Designing a nanobody against an Sm domain-containing protein

The target is an Sm domain-containing protein from Debaryomycetaceae.

Target sequence: MTGLSPESLISAQMHVTITDCRNFDGILTAIDPFGNLLLSETYEISKDKFDDSKVHQRKIGLVSIPRSTIKSIKVDKRTHERIFKS

Starting nanobody, numbered sequentially along the chain: QVQLVESGGSLVQPGGSLRLSCAASGRTSSILTVGWFRQAPGKEREFVAAIVLIFDITNYADSAKGRFTLSRDNTKNTVYLQMNSLKPDDTAVYYCAASDILDDDLGPDDYDYWGQGTQVTVSS

The predicted pose of the binder on its target:
Amino acid sequence: MTGLSPESLISAQMHVTITDCRNFDGILTAIDPFGNLLLSETYEISKDKFDDSKVHQRKIGLVSIPRSTIKSIKVDKRTHERIFKS
Amino acid sequence: QVQLVESGGSLVQPGGSLRLSCAASGRTSSILTVGWFRQAPGKEREFVAAIVLIFDITNYADSAKGRFTLSRDNTKNTVYLQMNSLKPDDTAVYYCAASDILDDDLGPDDYDYWGQGTQVTVSS
């Protein structure tokens, strides 16, 4: 359906959810030959247990996310517009 | 412009299987997410399943998990919904939809293109 490849998303800000439901927000820096994602400037995002309006961020830095653990990927709408608009 | 055409809907017995097709034409290079929705008479349109094409990430509604499987054929610009173990509750018009948003959990308002629908009827 699309001619776009995953490499076209290098430098995009991504929100990635993995199978244990942890959430990561970081910059897609590389994709290895097995489809694993390398994110930089990455934070683990969680909600405060007692106040749902608060979020906690833990800086992880550089992280490799195995393709097999990825449950969901979302790309920020502003980044999407920059990448796919001509 | 993108046009979507669903096919494969028919009358089947409970426990039966169907494969629905969603064929896309036009400017298909902009499509990042394809979703399936269904609507039974007197009910609101209900999410069934979606696929994020770049990463082949799938998301299924609870009612579909374990019974329905998404797949695609890039050479034909087609997404398939394989429906197994069909139940009378699955009776509905099934619609495919396409979006240029990369997100496996979109609501119907985030899909810009819709097919005309294909009827699936599971006899009681």

All structures and binding outcomes here come from computational predictions, not from measurements.

1. In the nanobody's CDR3, Asp103 forms a salt bridge with target Lys74, which Asp105 only grazes. What happens when D103Q and D105I remove both charges? The pair is predicted to be damaging, and the candidate cannot be placed reliably on the target. Losing the salt bridge may contribute, but the two effects cannot be separated. The starting design remains the current lead.

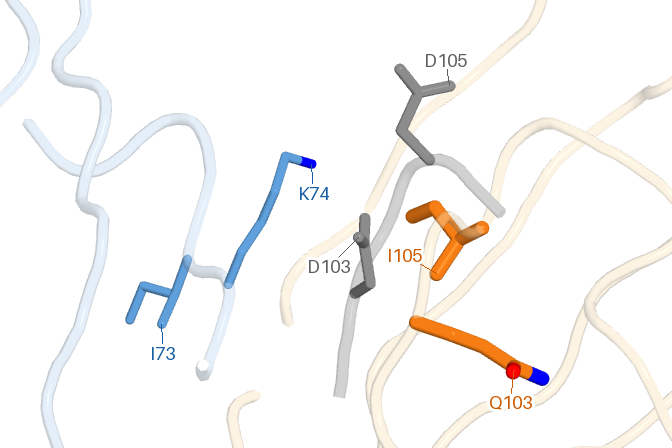
D103Q and D105I laid onto the earlier pose near target Ile73 and Lys74, with old side chains in gray, new ones in orange and target residues in blue. Each close-up shows one of several predicted models, with close polar atoms joined by dashes; the text goes by what most predictions agree on, which may be fewer bonds.

2. Phe55 in CDR2 rests against target Pro6, Leu9, Met14 and Ile73, while its backbone hydrogen-bonds to target Arg67. Can the interface do without the side chain, as in F55G? Computed binding goes down, and no dependable pose emerges. Glycine probably leaves this hydrophobic patch uncovered and may also loosen the loop.

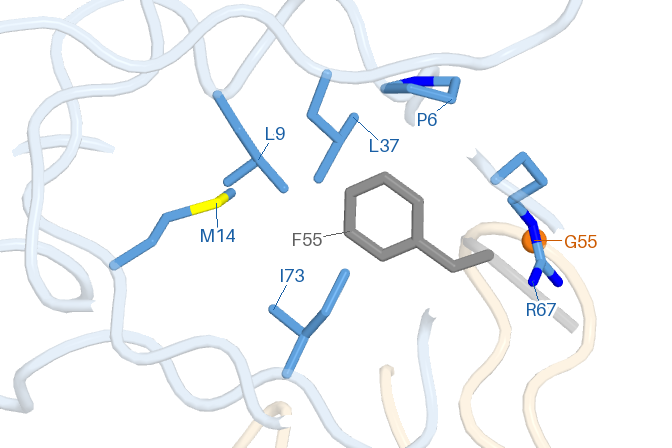
F55G laid onto the earlier pose among target Pro6, Leu9, Met14, Arg67 and Ile73.

3. Ser29 in CDR1 brushes target Thr2, Gly3 and Leu4, and Ile57 in CDR2 packs against target Ser72 and Ile73. How does a candidate with S29A and I57R fare? Together they are predicted to be harmful, leaving the binding mode uncertain. A long, charged arginine may suit the surface of Ile73 poorly, although S29A could share the blame.

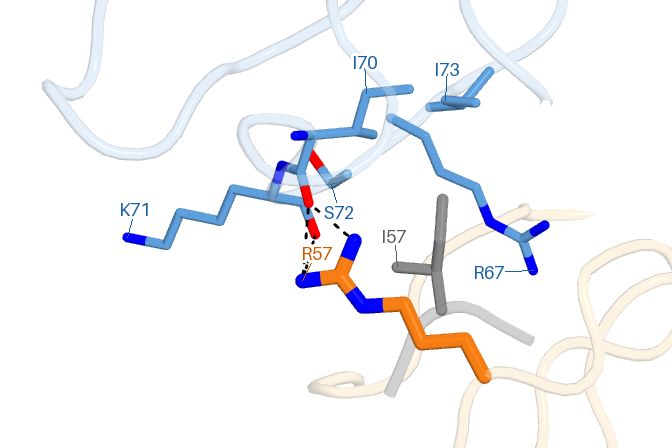
I57R beside target Arg67, Ile70, Lys71, Ser72 and Ile73.

4. The nanobody's Ile31, in CDR1, lies against Met1 at the start of the target chain. What does a positive charge do here, through I31R? It is predicted to be damaging, with no trustworthy complex. Arginine is plausibly a poorer partner than isoleucine for a nonpolar methionine.

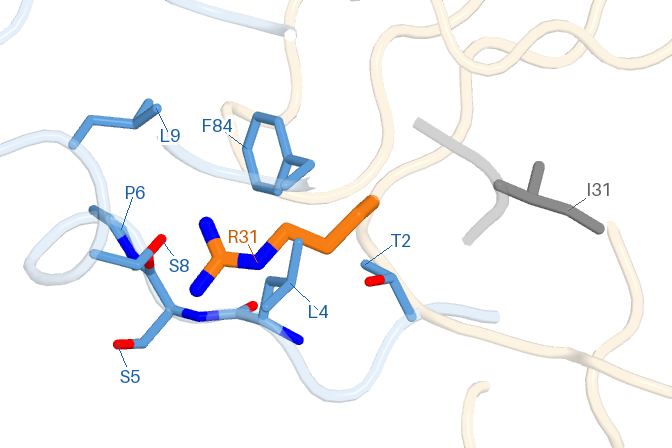
I31R laid onto the earlier pose near target Thr2, Leu4, Pro6, Leu9 and Phe84.

5. Thr28 in CDR1 makes slight contact with target Met1 and Thr2, while the nanobody's Ile57 still sits on target Ser72 and Ile73. What follows from T28E with I57N? Computed binding goes down, and the pose is unresolved. Two polar replacements for Ile57 have now fared poorly, suggesting a preference for a hydrophobic residue, though neither was tested alone.

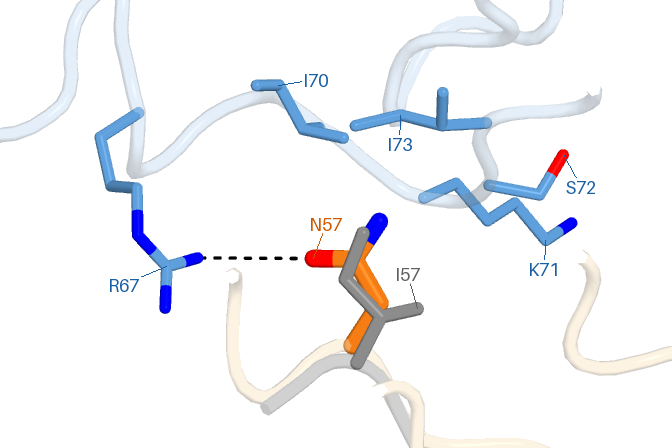
I57N beside target Arg67, Ile70, Lys71, Ser72 and Ile73.

6. In CDR3, Ile101 skims target Lys77 and His80. Its neighbor Leu102 packs against target Leu9, Ile73 and Val75 and makes a backbone hydrogen bond with Val75. What is the effect of I101T and L102R? The combination is predicted to be harmful and yields no convincing pose. Placing a charge among three aliphatic side chains is a likely cause, but I101T may also matter.

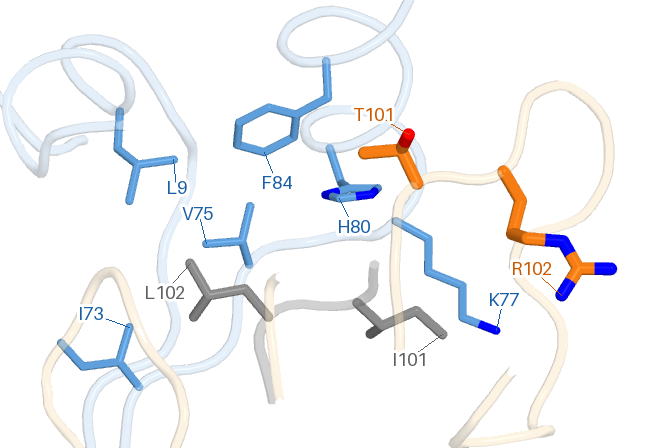
L102R and I101T laid onto the earlier pose near target Leu9, Ile73, Val75, Lys77 and His80.

7. The nanobody's Thr28 sits at the fringe, lightly touching target Met1 and Thr2. Does it matter if T28V swaps its hydroxyl for a methyl group? The substitution is predicted to be tolerated, with about the same result as the current lead, which stays in place. Val28 just reaches Thr2, and the nanobody's Leu32 loses contact with target Phe84. In this pose the hydroxyl seems to contribute little.

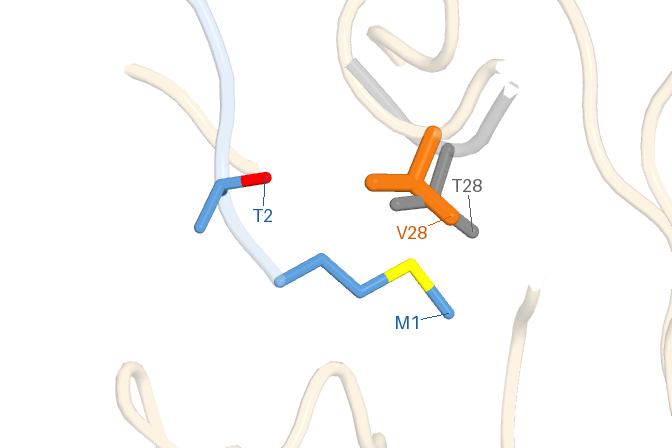
T28V next to target Met1 and Thr2.

8. Asp103 in CDR3 packs against target Lys74 and pairs with its charge. What if D103E keeps the charge but adds one carbon? Computed binding goes down, and the candidate has no reliable placement. Charge alone is evidently not enough, so the short reach of aspartate may be what fits.

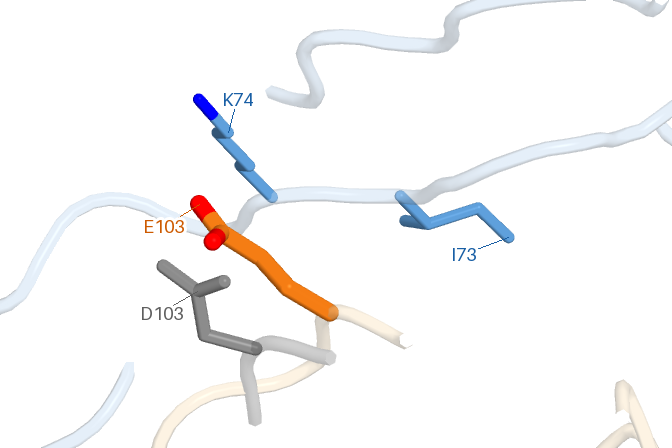
D103E near target Ile73 and Lys74.

9. In CDR2, Ile54 touches target Leu4, Pro6 and Leu9, and Phe55 covers target Pro6, Leu9, Met14 and Ile73. How does the interface respond to the smaller hydrophobic residues of I54V and F55L? The pair is predicted to be advantageous, and this candidate becomes the current lead. Val54 packs against Leu9 and Ile73, while Leu55 keeps the backbone hydrogen bond to target Arg67 and now rests against that residue too. The nanobody's Val52, Leu53 and Asn74 gain contacts with target Ile73, Gly3 and Thr2, respectively. Modest trimming may let the loop settle closer, though neither substitution can be credited alone.

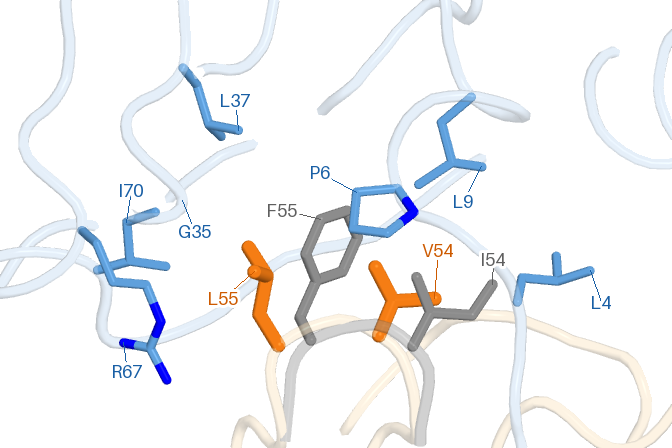
F55L and I54V among target Leu4, Pro6, Leu9, Arg67 and Ile70.

10. Asp104 in CDR3 hydrogen-bonds to target Ser72 and forms a salt bridge with target Lys74, whereas Asp110 in the same loop has no steady contact. What do D104N and D110E bring? Computed binding goes up sharply, and both are carried into the current lead. The pose shifts. Asn104 gives up the salt bridge, stays against Ser72, and bonds to the backbone of target Ile73 through both its own backbone and its side chain. In CDR1, Thr28 and Ile31 gain hydrogen bonds to the backbone of target Met1 and Thr2, while a few packing contacts with the target's first residues disappear. Asparagine can donate a hydrogen bond where aspartate cannot, which may suit this strand. Glu110 still has no steady contact, but an indirect role cannot be excluded.

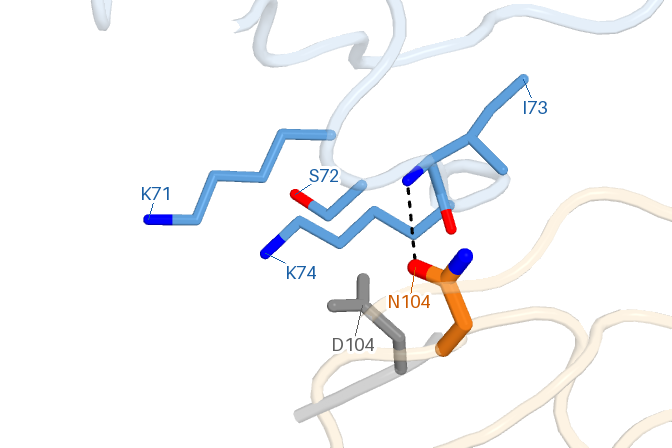
D104N along target Lys71, Ser72, Ile73 and Lys74.

11. Thr58 in CDR2 and Asp105 in CDR3 only brush target Lys71 and Ser72, respectively. What comes of changing them with T58L and D105S? The result is predicted to be harmful. Leu58 grazes target Ile70 and Lys71, Ser105 still grazes Ser72, and the nanobody's Thr28 loses its backbone-to-backbone bond with target Met1. These small differences do not clearly explain the decline.

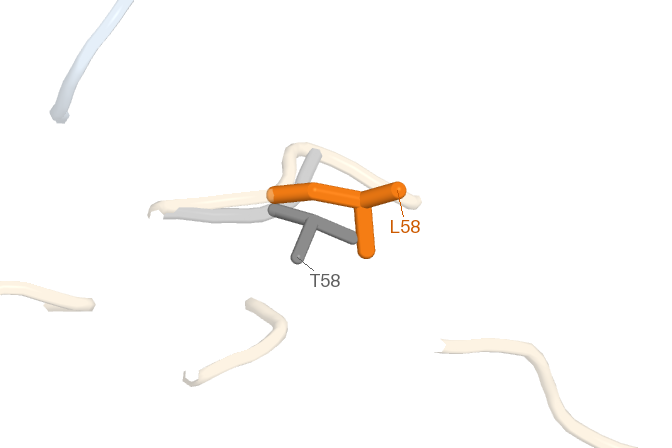
T58L, with no target residue close enough to be drawn.

12. Asn59 in CDR2 leans on target Lys71, and Leu102 in CDR3 now contacts target Leu9, Lys74 and Val75. How do N59D and L102Q perform? They are predicted to be severely damaging, and no credible pose remains. Aspartate might seem a natural partner for lysine, but glutamine brings a polar group to a largely hydrophobic site. That echoes the earlier arginine at 102, although both came with a second substitution.

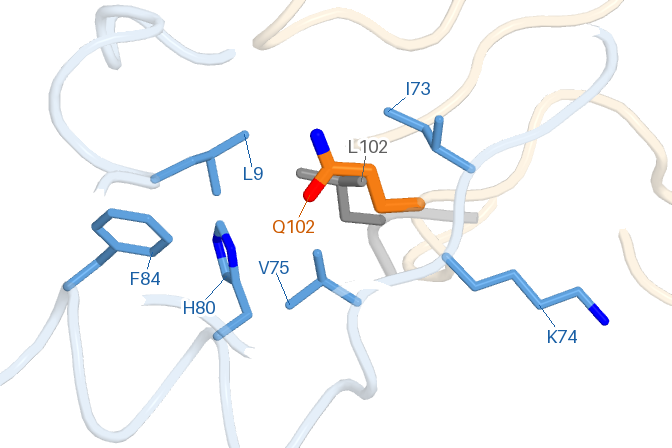
L102Q among target Leu9, Ile73, Lys74, Val75, His80 and Phe84.

13. The nanobody's Asn104 lies on target Ser72 and hydrogen-bonds to the backbone of target Ile73. Can leucine, similar in size but nonpolar, do the job in N104L? Computed binding goes down steeply. Leu104 packs against both residues and keeps the backbone-to-backbone bond, but the side-chain bond is gone. CDR1 also rearranges, losing the bonds made by Thr28 and Ile31 while Ser29 gains one to target Met1. This suggests that the amide's hydrogen bond is worth more here than extra packing.

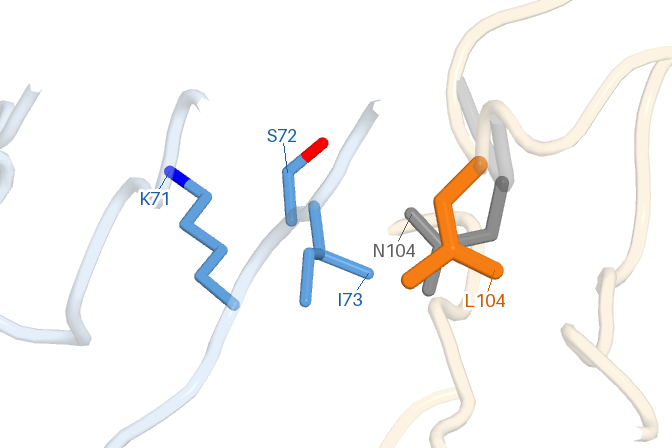
N104L beside target Lys71, Ser72 and Ile73.

14. With the nanobody's Asn59 against target Lys71 and its Asp105 just touching target Ser72, what is the effect of N59H and D105I? The pair is predicted to be very harmful, and the complex cannot be modelled with confidence. Every candidate so far that alters 59 or 105 has declined, but always with another substitution present, so the cause stays open.

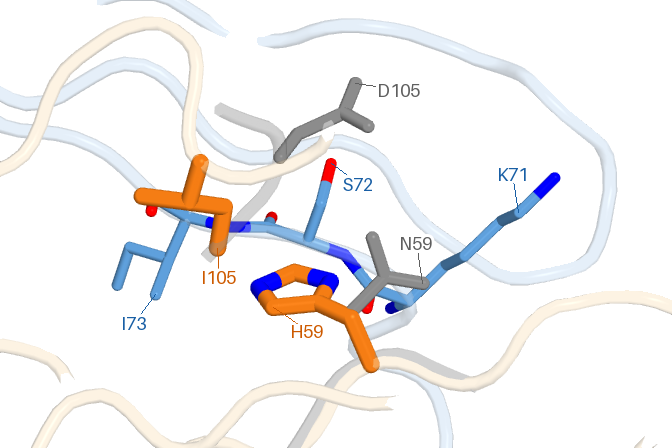
N59H and D105I laid onto the earlier pose near target Lys71, Ser72 and Ile73.

15. Leu102 in CDR3 touches target Leu9, Lys74 and Val75, with a backbone hydrogen bond to Val75. What happens with the much larger ring system of L102W? It is predicted to be helpful and joins the current lead. Trp102 keeps those packing partners, adds target Met14, Ile73 and Phe84, and trades the Val75 bond for a backbone hydrogen bond to target His80. The nanobody's Asp105 also settles onto target Ser72. Filling this broad hydrophobic site apparently outweighs the loss of two CDR1 backbone bonds and of the contact between the nanobody's Val52 and target Ile73.

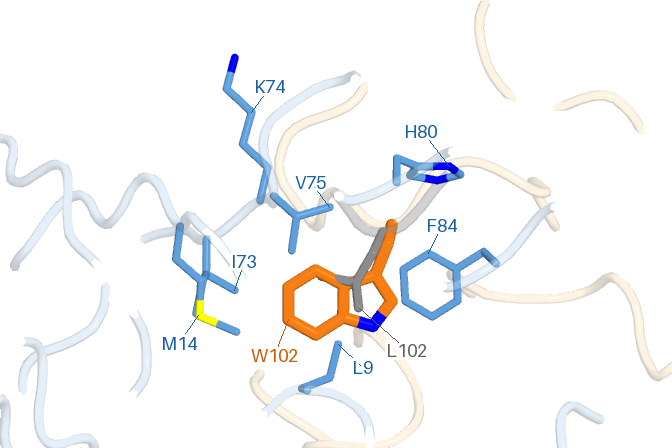
L102W among target Leu9, Met14, Ile73, Lys74, Val75, His80 and Phe84.

16. Thr28 in CDR1 hydrogen-bonds to the backbone of target Met1, and Trp102 in CDR3 spans the site from target Leu9 to Phe84. What if T28S is combined with a return to leucine, W102L? Computed binding goes down. Ser28 keeps the Met1 bond and adds another through its backbone, and the nanobody's Ile31 and Asn59 gain bonds to target Thr2 and Lys71. Leu102, however, reaches neither Met14 nor Ile73 of the target. Given the previous candidate, that lost packing is the likelier cause.

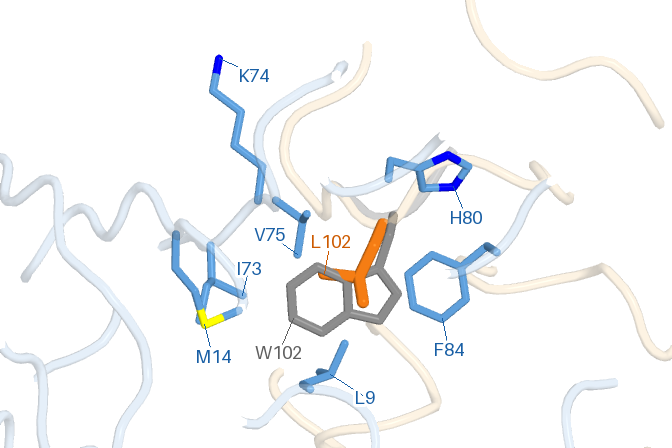
W102L among target Leu9, Met14, Ile73, Lys74, Val75, His80 and Phe84.

17. The nanobody's Trp102 contacts target Leu9, Met14, Ile73, Lys74, Val75 and Phe84. Will another aromatic residue serve, as in W102Y? The substitution is predicted to be damaging. Tyr102 retains Leu9, Val75 and Phe84 and restores the backbone bond with Val75, but misses Met14, Ile73 and Lys74. A single ring with a polar tip seems to fill the site less well than tryptophan's fused rings.

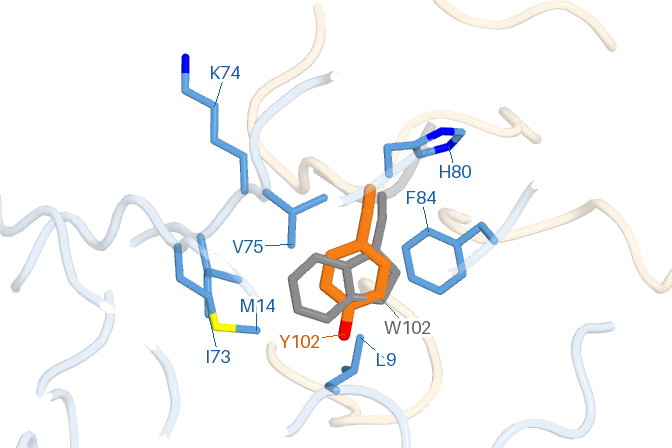
W102Y among target Leu9, Met14, Ile73, Lys74, Val75, His80 and Phe84.

18. Leu32 in CDR1 packs against target Thr2 and Phe84. Leu55 in CDR2 now lies on target Pro6 and Leu9, with its backbone bonded to target Arg67. Where do L32H and L55V take the design? Computed binding goes down by a large margin, with no reliable pose. Histidine may be too polar beside Phe84, or valine too short to cover Pro6 and Leu9, and this candidate cannot tell the two apart.

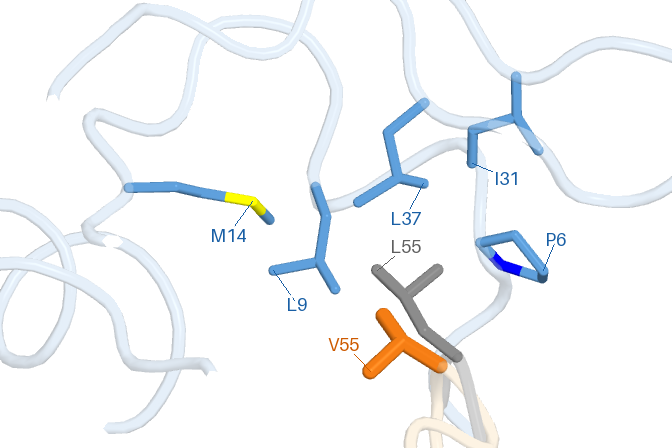
L55V laid onto the earlier pose near the target's Pro6, Leu9, Met14, Ile31 and Leu37.

The best design is candidate 15, which carries I54V, F55L, L102W, D104N and D110E. Its complex is modelled with confidence, and its predicted binding is far better than that of the starting nanobody.

Final sequence: QVQLVESGGSLVQPGGSLRLSCAASGRTSSILTVGWFRQAPGKEREFVAAIVLVLDITNYADSAKGRFTLSRDNTKNTVYLQMNSLKPDDTAVYYCAASDIWDNDLGPDEYDYWGQGTQVTVSS

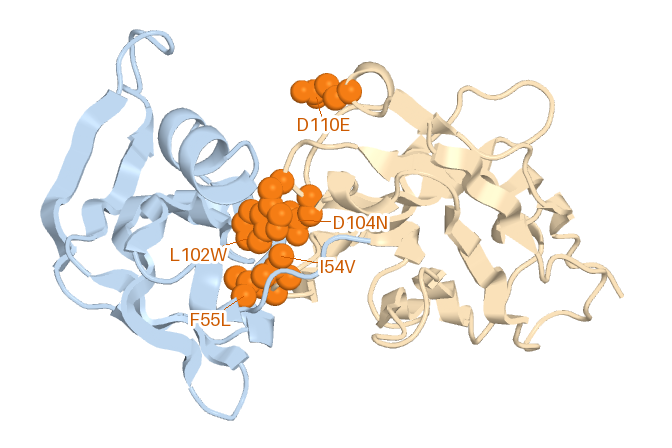
The whole final complex, with the target in pale blue, the nanobody in pale orange and the side chains that differ from the start as orange spheres.

The predictions favor a binder that fills the target's hydrophobic site and hydrogen-bonds to the strand beside it. The clearest preferences are in CDR3. At 102, tryptophan covers target Leu9, Met14, Ile73, Val75 and Phe84 better than leucine or tyrosine. At 104, asparagine offers an amide to the backbone of target Ile73, which leucine cannot replace. At 103, next to target Lys74, aspartate is preferred even over glutamate.

Around this core, the predictions favor aliphatic side chains on the nanobody: Val54 and Leu55 over target Leu4, Pro6 and Leu9, Ile57 against target Ile70 and Ile73, Ile31 on target Met1, and Leu32 on target Phe84. They argue against glycine at 55 and arginine at 31. With less certainty, because the substitutions came in pairs, they also discourage polar or charged residues at 32, 57 and 102, valine at 55, and changes to Asn59 or Asp105.